# A minibinder against a HEPN domain-containing protein

A phenylalanine projects from a helix in the middle of this binding site, with hydrophobic neighbours beside it and charged and polar residues farther out. The target is a HEPN domain-containing protein from Candidatus Desantisbacteria, possibly a single domain of it, and the binder is a helical miniprotein of 63 residues.

Target sequence: MAKKYNSKDLIKYTVAQMKRRRYATAHAFWVFAFENFLEEAYKKVTGSEPDPNLTNREITDLLGRRGYNWRQLKNLNWKRNQIIHNAFINEDESGEFSRLTEELGYVIFNDKKSLKERKEEIDTELALE

Starting binder: MITEEEAKKILKYVEKNKEELKKKGKRNLDLFIFKLKQIISPDPEAKKLGKELVEPSIKFFLN

Computed backbone of the complex, before any changes:
């Protein structure tokens, strides 16, 4: 039972689905990556899981006070809300989802790795298997 | 574990009782609904992910 559903694995799954042009699935993985990141980051800074009644806004506000990029987190949360409530995304015609996936990667990995680079890493990982 | 048919029934129940269930955690309820929707979707990888993630939400909201 070694299936990993932490934010790092989920964002990698998001990128893999984008490479396969499965955008609806990629958006689902994106949502779970972001949600798991918020819980992981919250636990890291507070020592506890977030109370079920905390909102994502409250979590992002706290994380902003603890050194995270508050505007970036709020923008990601805005997109998460759009996906959850309006979930019909067939394509990434504007490039918006690609940019938001890149941004979520920056947050999860604390790096500046581009989406292109991250896609290439997944090819390498598959080749080593 | 949970079947697509069971997910449909649970989703209907959750949507009908949404205001009562929000009292247990609005953030977690939105995710529960989203997980159920993935199980119902035609995409096999989304179904698998939803089925794997939904069980704690079932226990939390329907227990």
């Amino acid at each position: 039972m070694a299936k990993k559903y932490n934010s790092k694995d989920l964002i990698k799954y998001t990128v893999a689905q984008m490479k396969r042009r499965r955008y609806a699935t990629a958006h689902a993985f994106w949502v779970f990556a972001f949600e798991n990141f918020l819980e992981e980051a919250y636990k890291k800074v507070t020592g506890s899981e977030p109370d079920p009644n905390l909102t994502n806004r409250e979590i992002t506000d706290l994380l902003g006070r603890r050194g995270y990029n508050w505007r970036q987190l709020k923008n990601l949360n805005w997109k998460r809300n759009q996906i959850i409530h309006n979930a019909f995304i067939n394509e990434d015609e504007s490039g918006e989802f690609s940019r938001l996936t890149e941004e979520l990667g920056y947050v999860i990995f604390n790096d500046k790795k581009s989406l292109k680079e991250r896609k290439e890493e997944i090819d390498t990982e598959l080749a080593l298997e | 574990m949970i079947t697509e048919e069971e997910a449909k029934k649970i989703l209907k129940y959750v949507e009908k009782n949404k205001e009562e269930l929000k009292k247990k955690g609005k953030r977690n309820l939105d995710l529960f609904i989203f997980k159920l929707k993935q199980i119902i979707s035609p995409d096999p990888e989304a179904k698998k992910l939803g089925k794997e993630l939904v069980e704690p939400s079932i226990k939390f909201f329907l227990n």

All structures and binding outcomes described here come from computation, and none has been measured. Each candidate carries one or two binder substitutions and is compared with the template, the best design up to that point. At the start, binder helices 2 and 3 meet around the central phenylalanine, target F32.

## Helices 1 and 3

The L49E variant is predicted to bind the target far less avidly than the template. Binder L49, in helix 3, rests among target Y5, L10, F29 and F32. With glutamate there, no reliable bound arrangement emerges. The probable cause is the cost of taking a carboxylate out of water and placing it among nonpolar side chains.

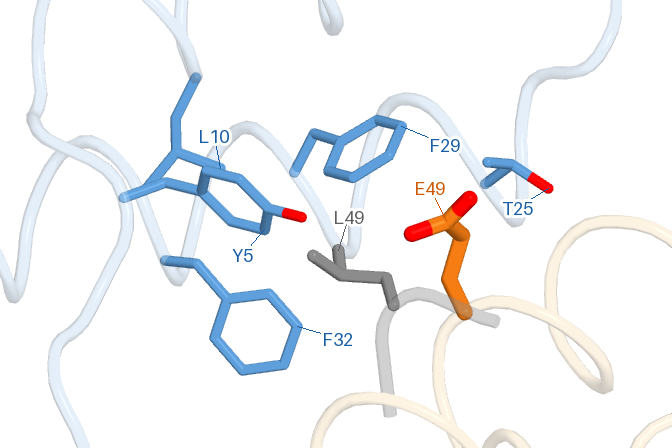
L49E beside target Y5, L10, T25, F29 and F32, with the old side chain in gray, the new one in orange and target residues in blue. Here and below, any dashes link polar atoms that lie close in one sampled model; the text counts only contacts that most of the models share.

If E45D is made, binding is expected to be better. Binder E45, near the start of helix 3, hydrogen-bonds to target Q17 and forms a salt bridge with target R20. The shorter aspartate only grazes target Q17, R22 and F29 in this model, so local contacts do not explain the gain. Farther away, binder R27 leaves target E35, E39 and N56, and the loop carrying binder G25 and R27 forms hydrogen bonds to target N53. This rearrangement may contribute. E45D enters the template.

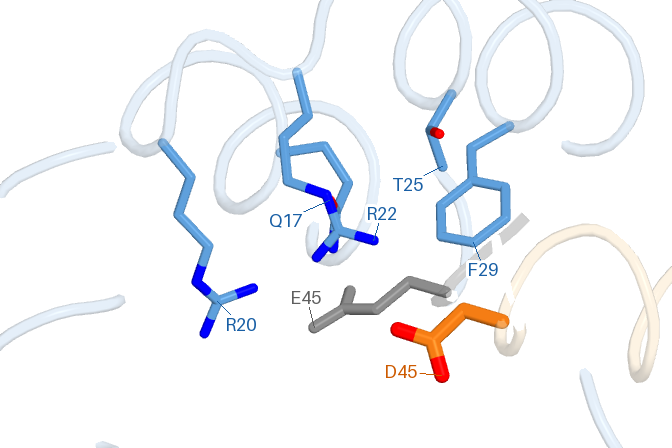
E45D with target Q17, R20, R22, T25 and F29.

V14A is predicted to make the binder a poorer partner for the target. Neither valine nor alanine at this helix 1 position keeps any lasting contact with the target. Even so, the binder loop loses its hydrogen bonds to target N53, and binder R27 returns to target E35 and N56. The smaller side chain may loosen the binder's own packing. Valine stays.

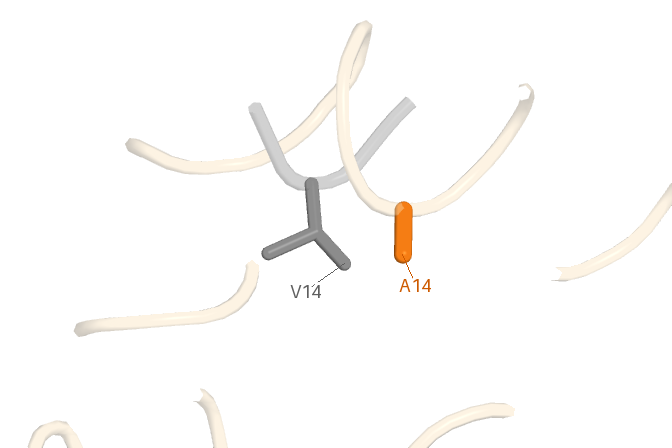
V14A, with no target residue near enough to be drawn.

In the modelled complex, the variant carrying L49Y and F60L binds much less favorably than the template. Binder Y49 keeps the leucine's hydrophobic partners, reaches target K4, and hydrogen-bonds to target N36 and the backbone of target Y5. Binder F60 lies against target P52 and N53, whereas L60 holds on to neither. The binder shifts, and its loop loses hydrogen bonds to target N53 and a salt bridge with target E58. The tyrosine's added contacts evidently do not ensure a better fit, but the loss cannot be assigned to either substitution alone. Neither is kept.

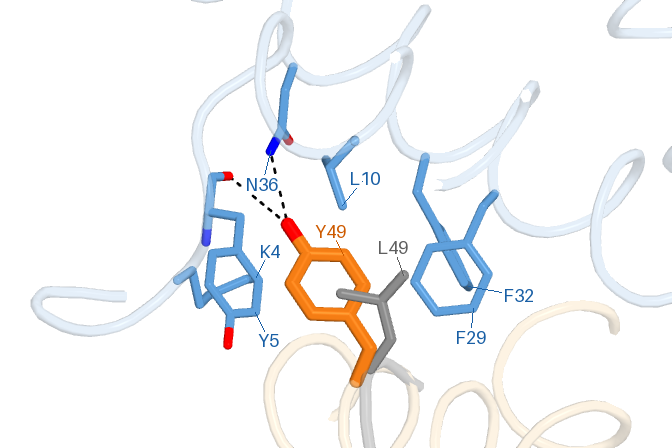
L49Y with target K4, Y5, L10, F29, F32 and N36.

## Helices 2 and 3

Predicted affinity for the D30T variant falls sharply. Binder D30, at the start of helix 2, lies against target H85 and hydrogen-bonds to it. Threonine touches target I84 instead, and the loop's hydrogen bonds to target N53 disappear. A carboxylate probably suits this spot, which also lies near target R80, better than a neutral, branched side chain. Aspartate is retained.

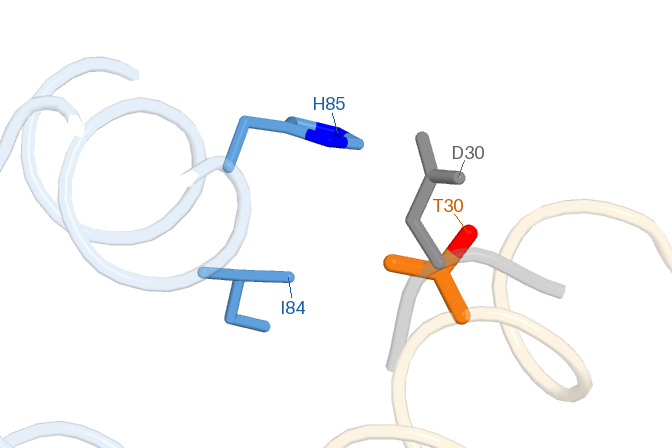
D30T with target I84 and H85.

Upon V54A, the complex is expected to form far less readily. This helix 3 position has no persistent target contact with either side chain. The one noted change, a lost hydrogen bond from binder R27 to the backbone of target N53, hardly accounts for so large an effect. Valine may help hold the binder's helices in place, and it remains in the template.

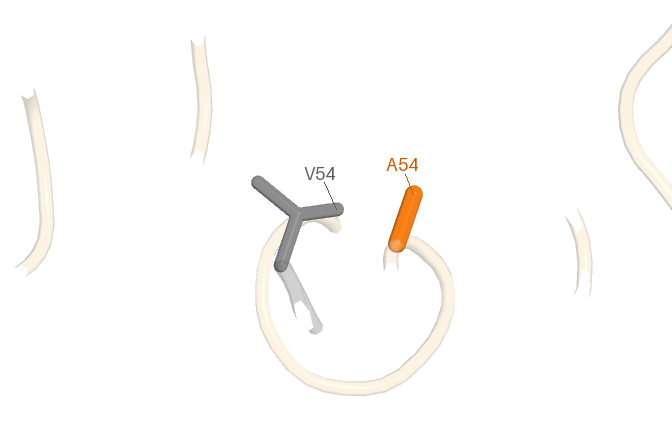
V54A, with no target residue within drawing range.

The L31D variant is predicted to bind less avidly than the template. Binder L31, in helix 2, leans against target E35. Aspartate gains a salt bridge with target R80 but also brings its negative charge close to that glutamate. Elsewhere, binder K48 approaches target K4, another pairing of like charges. Repulsion and the loss of nonpolar contact plausibly outweigh the new salt bridge, and leucine is kept.

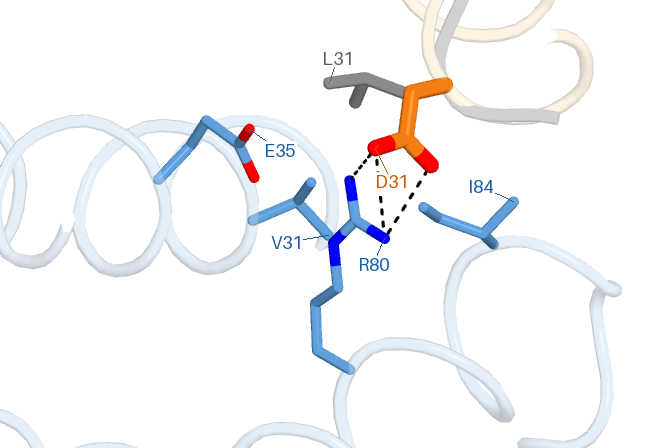
L31D with target V31, E35, R80 and I84.

If I39V and L53M are made together, binding is expected to improve. Binder position 39, in helix 2, makes no sustained target contact before or after. At position 53, in helix 3, methionine lies against target F32 just as leucine does. Its flexible chain may fit the ring better, or the valine may adjust the binder's internal packing, but the contacts do not distinguish these possibilities. Both substitutions join E45D in the template.

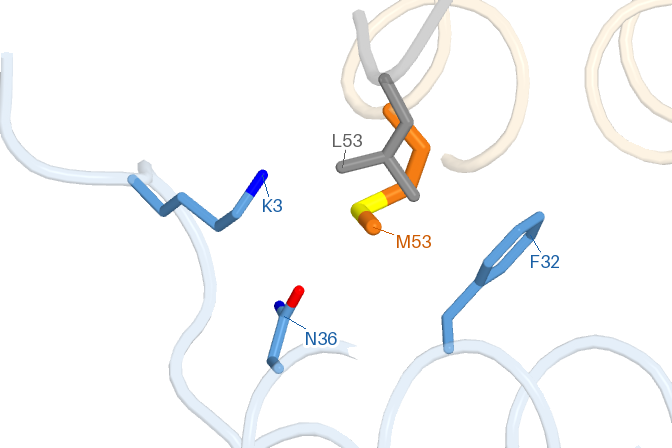
L53M with target K3, F32 and N36.

## The rim and the centre of the site

F60I is predicted to weaken binding greatly. Binder F60, late in helix 3, covers target P52 and N53, while isoleucine reaches only P52. The hydrogen bonds from the backbones of binder G25 and R27 to target N53 are lost, as is the one from binder N28 to the backbone of target P52. Aromatic rings often stack well against proline, and this ring may also steady the meeting of the two loops. Phenylalanine stays.

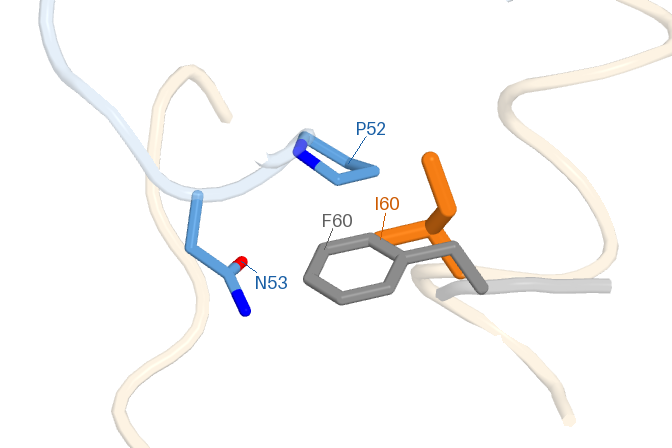
F60I with target P52 and N53.

In the computed complex, the D43E variant binds less favorably than the template. Binder D43, in the loop between helices 2 and 3, sits against target T25 and hydrogen-bonds to it, whereas glutamate only brushes it. Binder D45, which in the current template engages target Q17 and R22, loses both, and binder D30 loses a salt bridge with target R80. Since the charge is unchanged, the extra methylene probably misplaces the carboxylate. The substitution is not kept.

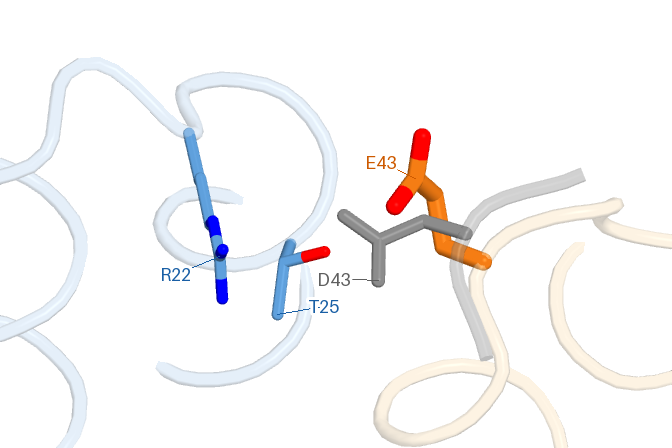
D43E with target R22 and T25.

Predicted affinity for the F34N variant drops steeply. Binder F34, in helix 2, occupies a hydrophobic patch formed by target A28, V31, F32 and I84. The asparagine variant yields no dependable model of the complex. A small polar amide would cover little of this patch and find few hydrogen-bond partners there. The template is unchanged.

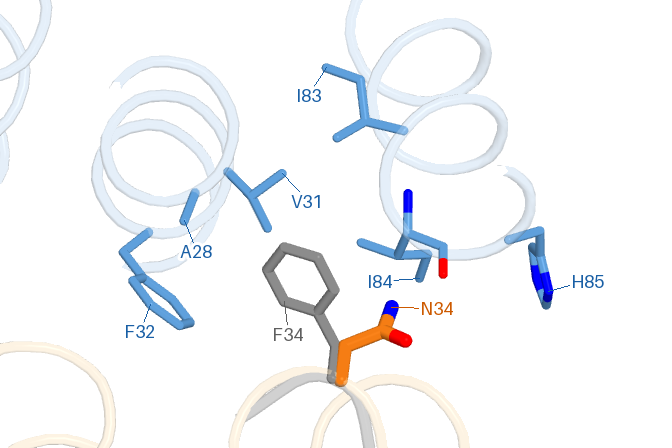
F34N laid onto the template's pose, with target A28, V31, F32, I83, I84 and H85.

Upon F60K, the complex is predicted to form much less readily. Lysine makes only glancing contact with target P52, in place of the ring's contact with both P52 and N53. The binder loop again loses its backbone hydrogen bonds to target N53. Given that leucine and isoleucine also appear in poorly faring candidates, the missing ring is a likelier common cause than the added charge. F60 is retained.

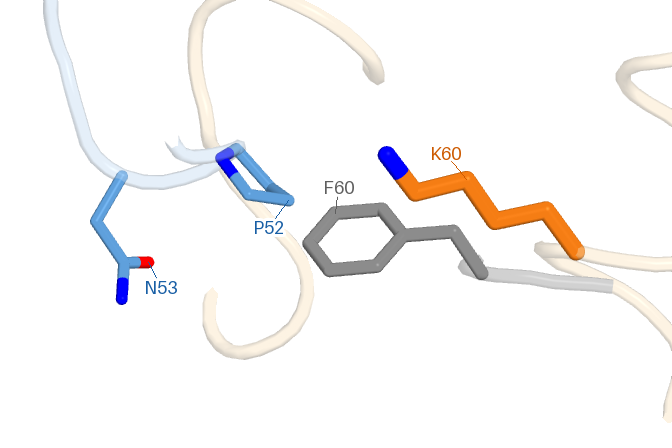
F60K with target P52 and N53.

The F34L variant is expected to bind about as well as the template. Leucine keeps contact with target A28, V31 and F32 but does not reach target I84. The binder shifts, its loop releases target N53, and binder R27 forms salt bridges with target E35 and E39. Position 34 thus seems to need hydrophobic bulk more than aromaticity, and losing the N53 bonds does not always carry a net predicted penalty. With no clear gain, the template keeps phenylalanine.

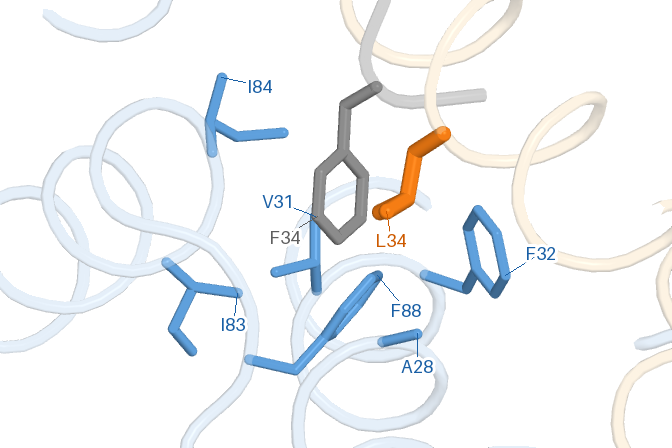
F34L with target A28, V31, F32, I83, I84 and F88.

If F34E is made, binding is predicted to be far poorer. Of the phenylalanine's partners, glutamate retains only target F32. The binder shifts, and binder R27 moves from target N53 to E35 and N56. A similar loop movement is tolerated with leucine, so the more probable cause is a charge placed against the hydrophobic patch. The candidate is set aside.

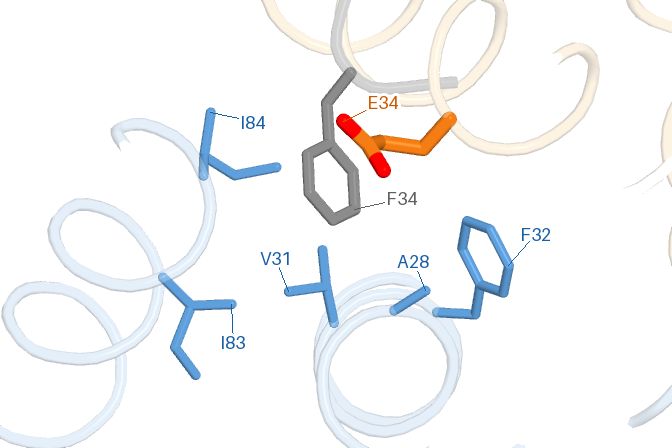
F34E with target A28, V31, F32, I83 and I84.

## The binder loop and helix packing

N28L is predicted to reduce binding. Binder N28, in the loop before helix 2, hydrogen-bonds to the backbone of target P52 and L54. Leucine touches P52 but its side chain cannot make such bonds. Binder R27 finds new hydrogen bonds to target L54 and N56, while those to target N53 are lost. The exposed target backbone appears to favor a polar partner, and asparagine stays.

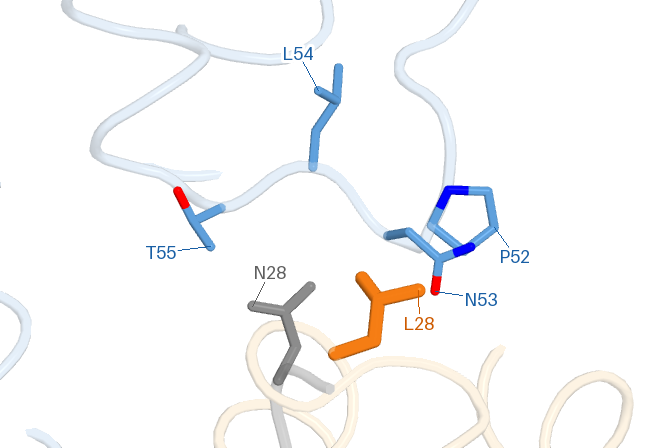
N28L with target P52, N53, L54 and T55.

In the modelled complex, the A46L variant binds about as favorably as the template. Binder A46, in helix 3, scarcely reaches target T25 and F29, whereas leucine settles against both and against target A28. In exchange, binder Q38 loses contact with target A28, binder D43 no longer rests against target T25, and binder D45 loses its hydrogen bond to target Q17. The added bulk seems to displace about as much as it contributes. Alanine is kept.

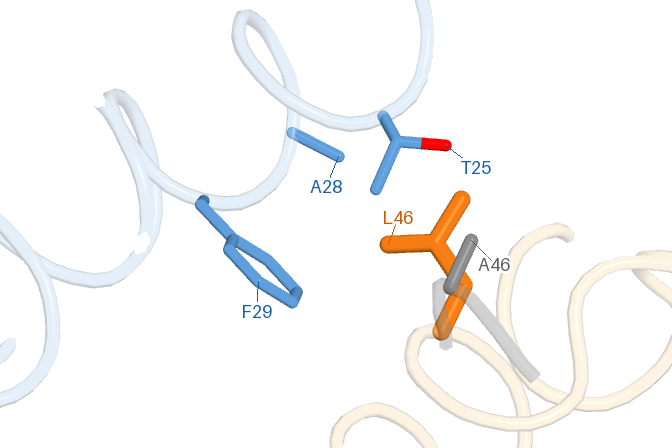
A46L with target T25, A28 and F29.

Predicted affinity for the variant combining V14A and V54A goes down. Neither binder position has a stable target contact before or after, and the only noted loss is the salt bridge between binder D30 and target R80. The direction agrees with both single substitutions, although the drop is milder than that of V54A alone on the earlier template, which the contacts do not explain. Both valines remain.

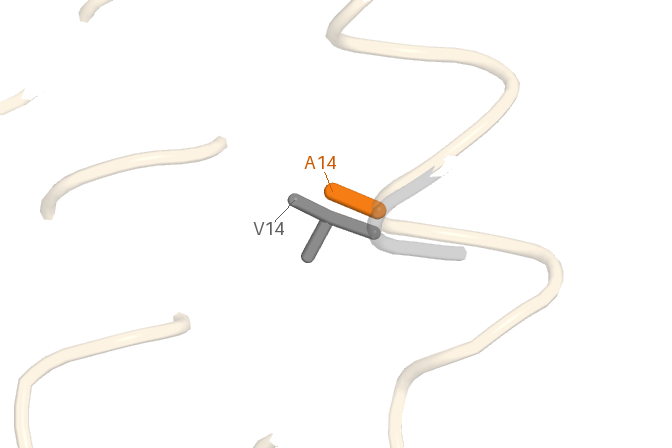
V14A in the double variant, with no target residue close enough to be shown.

## The interface as a whole

The best design carries I39V, E45D and L53M. It is predicted to bind far better than the starting design, and its interface is modelled with confidence.

Final binder: MITEEEAKKILKYVEKNKEELKKKGKRNLDLFIFKLKQVISPDPDAKKLGKEMVEPSIKFFLN

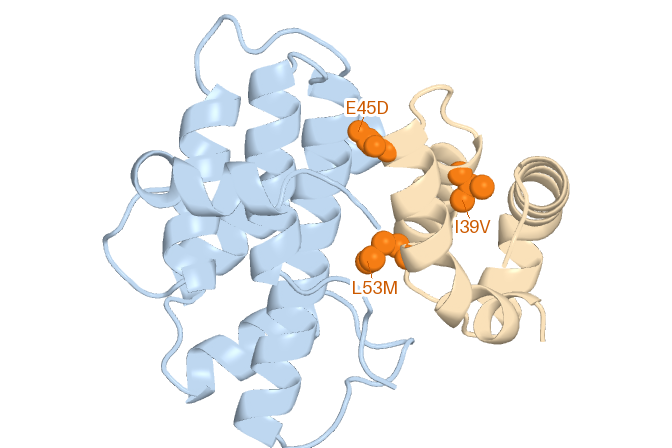
The final complex, with the target in pale blue, the binder in pale orange and the side chains that differ from the start as orange spheres.

The predictions favor a hydrophobic centre around target F32. Binder position 34 suits phenylalanine or leucine against target A28, V31 and F32, and position 49 suits leucine among target Y5, L10, F29 and F32. Glutamate at either position, or asparagine at 34, is strongly disfavored. Binder M53 also meets target F32, though its predicted benefit is seen only together with V39.

At the rim, the models favor phenylalanine at binder position 60 against target P52 and N53, with asparagine at 28 bonding to the neighbouring target backbone. Aspartate is preferred at binder position 30 beside target R80 and H85, at 43 beside target T25, and at 45, where the final model pairs it with target Q17, R20 and R22. At 43 and 45, the longer glutamate is predicted to do less well.

The predictions also argue against an acidic residue at binder position 31, next to target E35, and show no net reward for enlarging position 46 to leucine. They favor keeping binder V14 and V54 over alanine, probably because these side chains support the fold that presents the interface.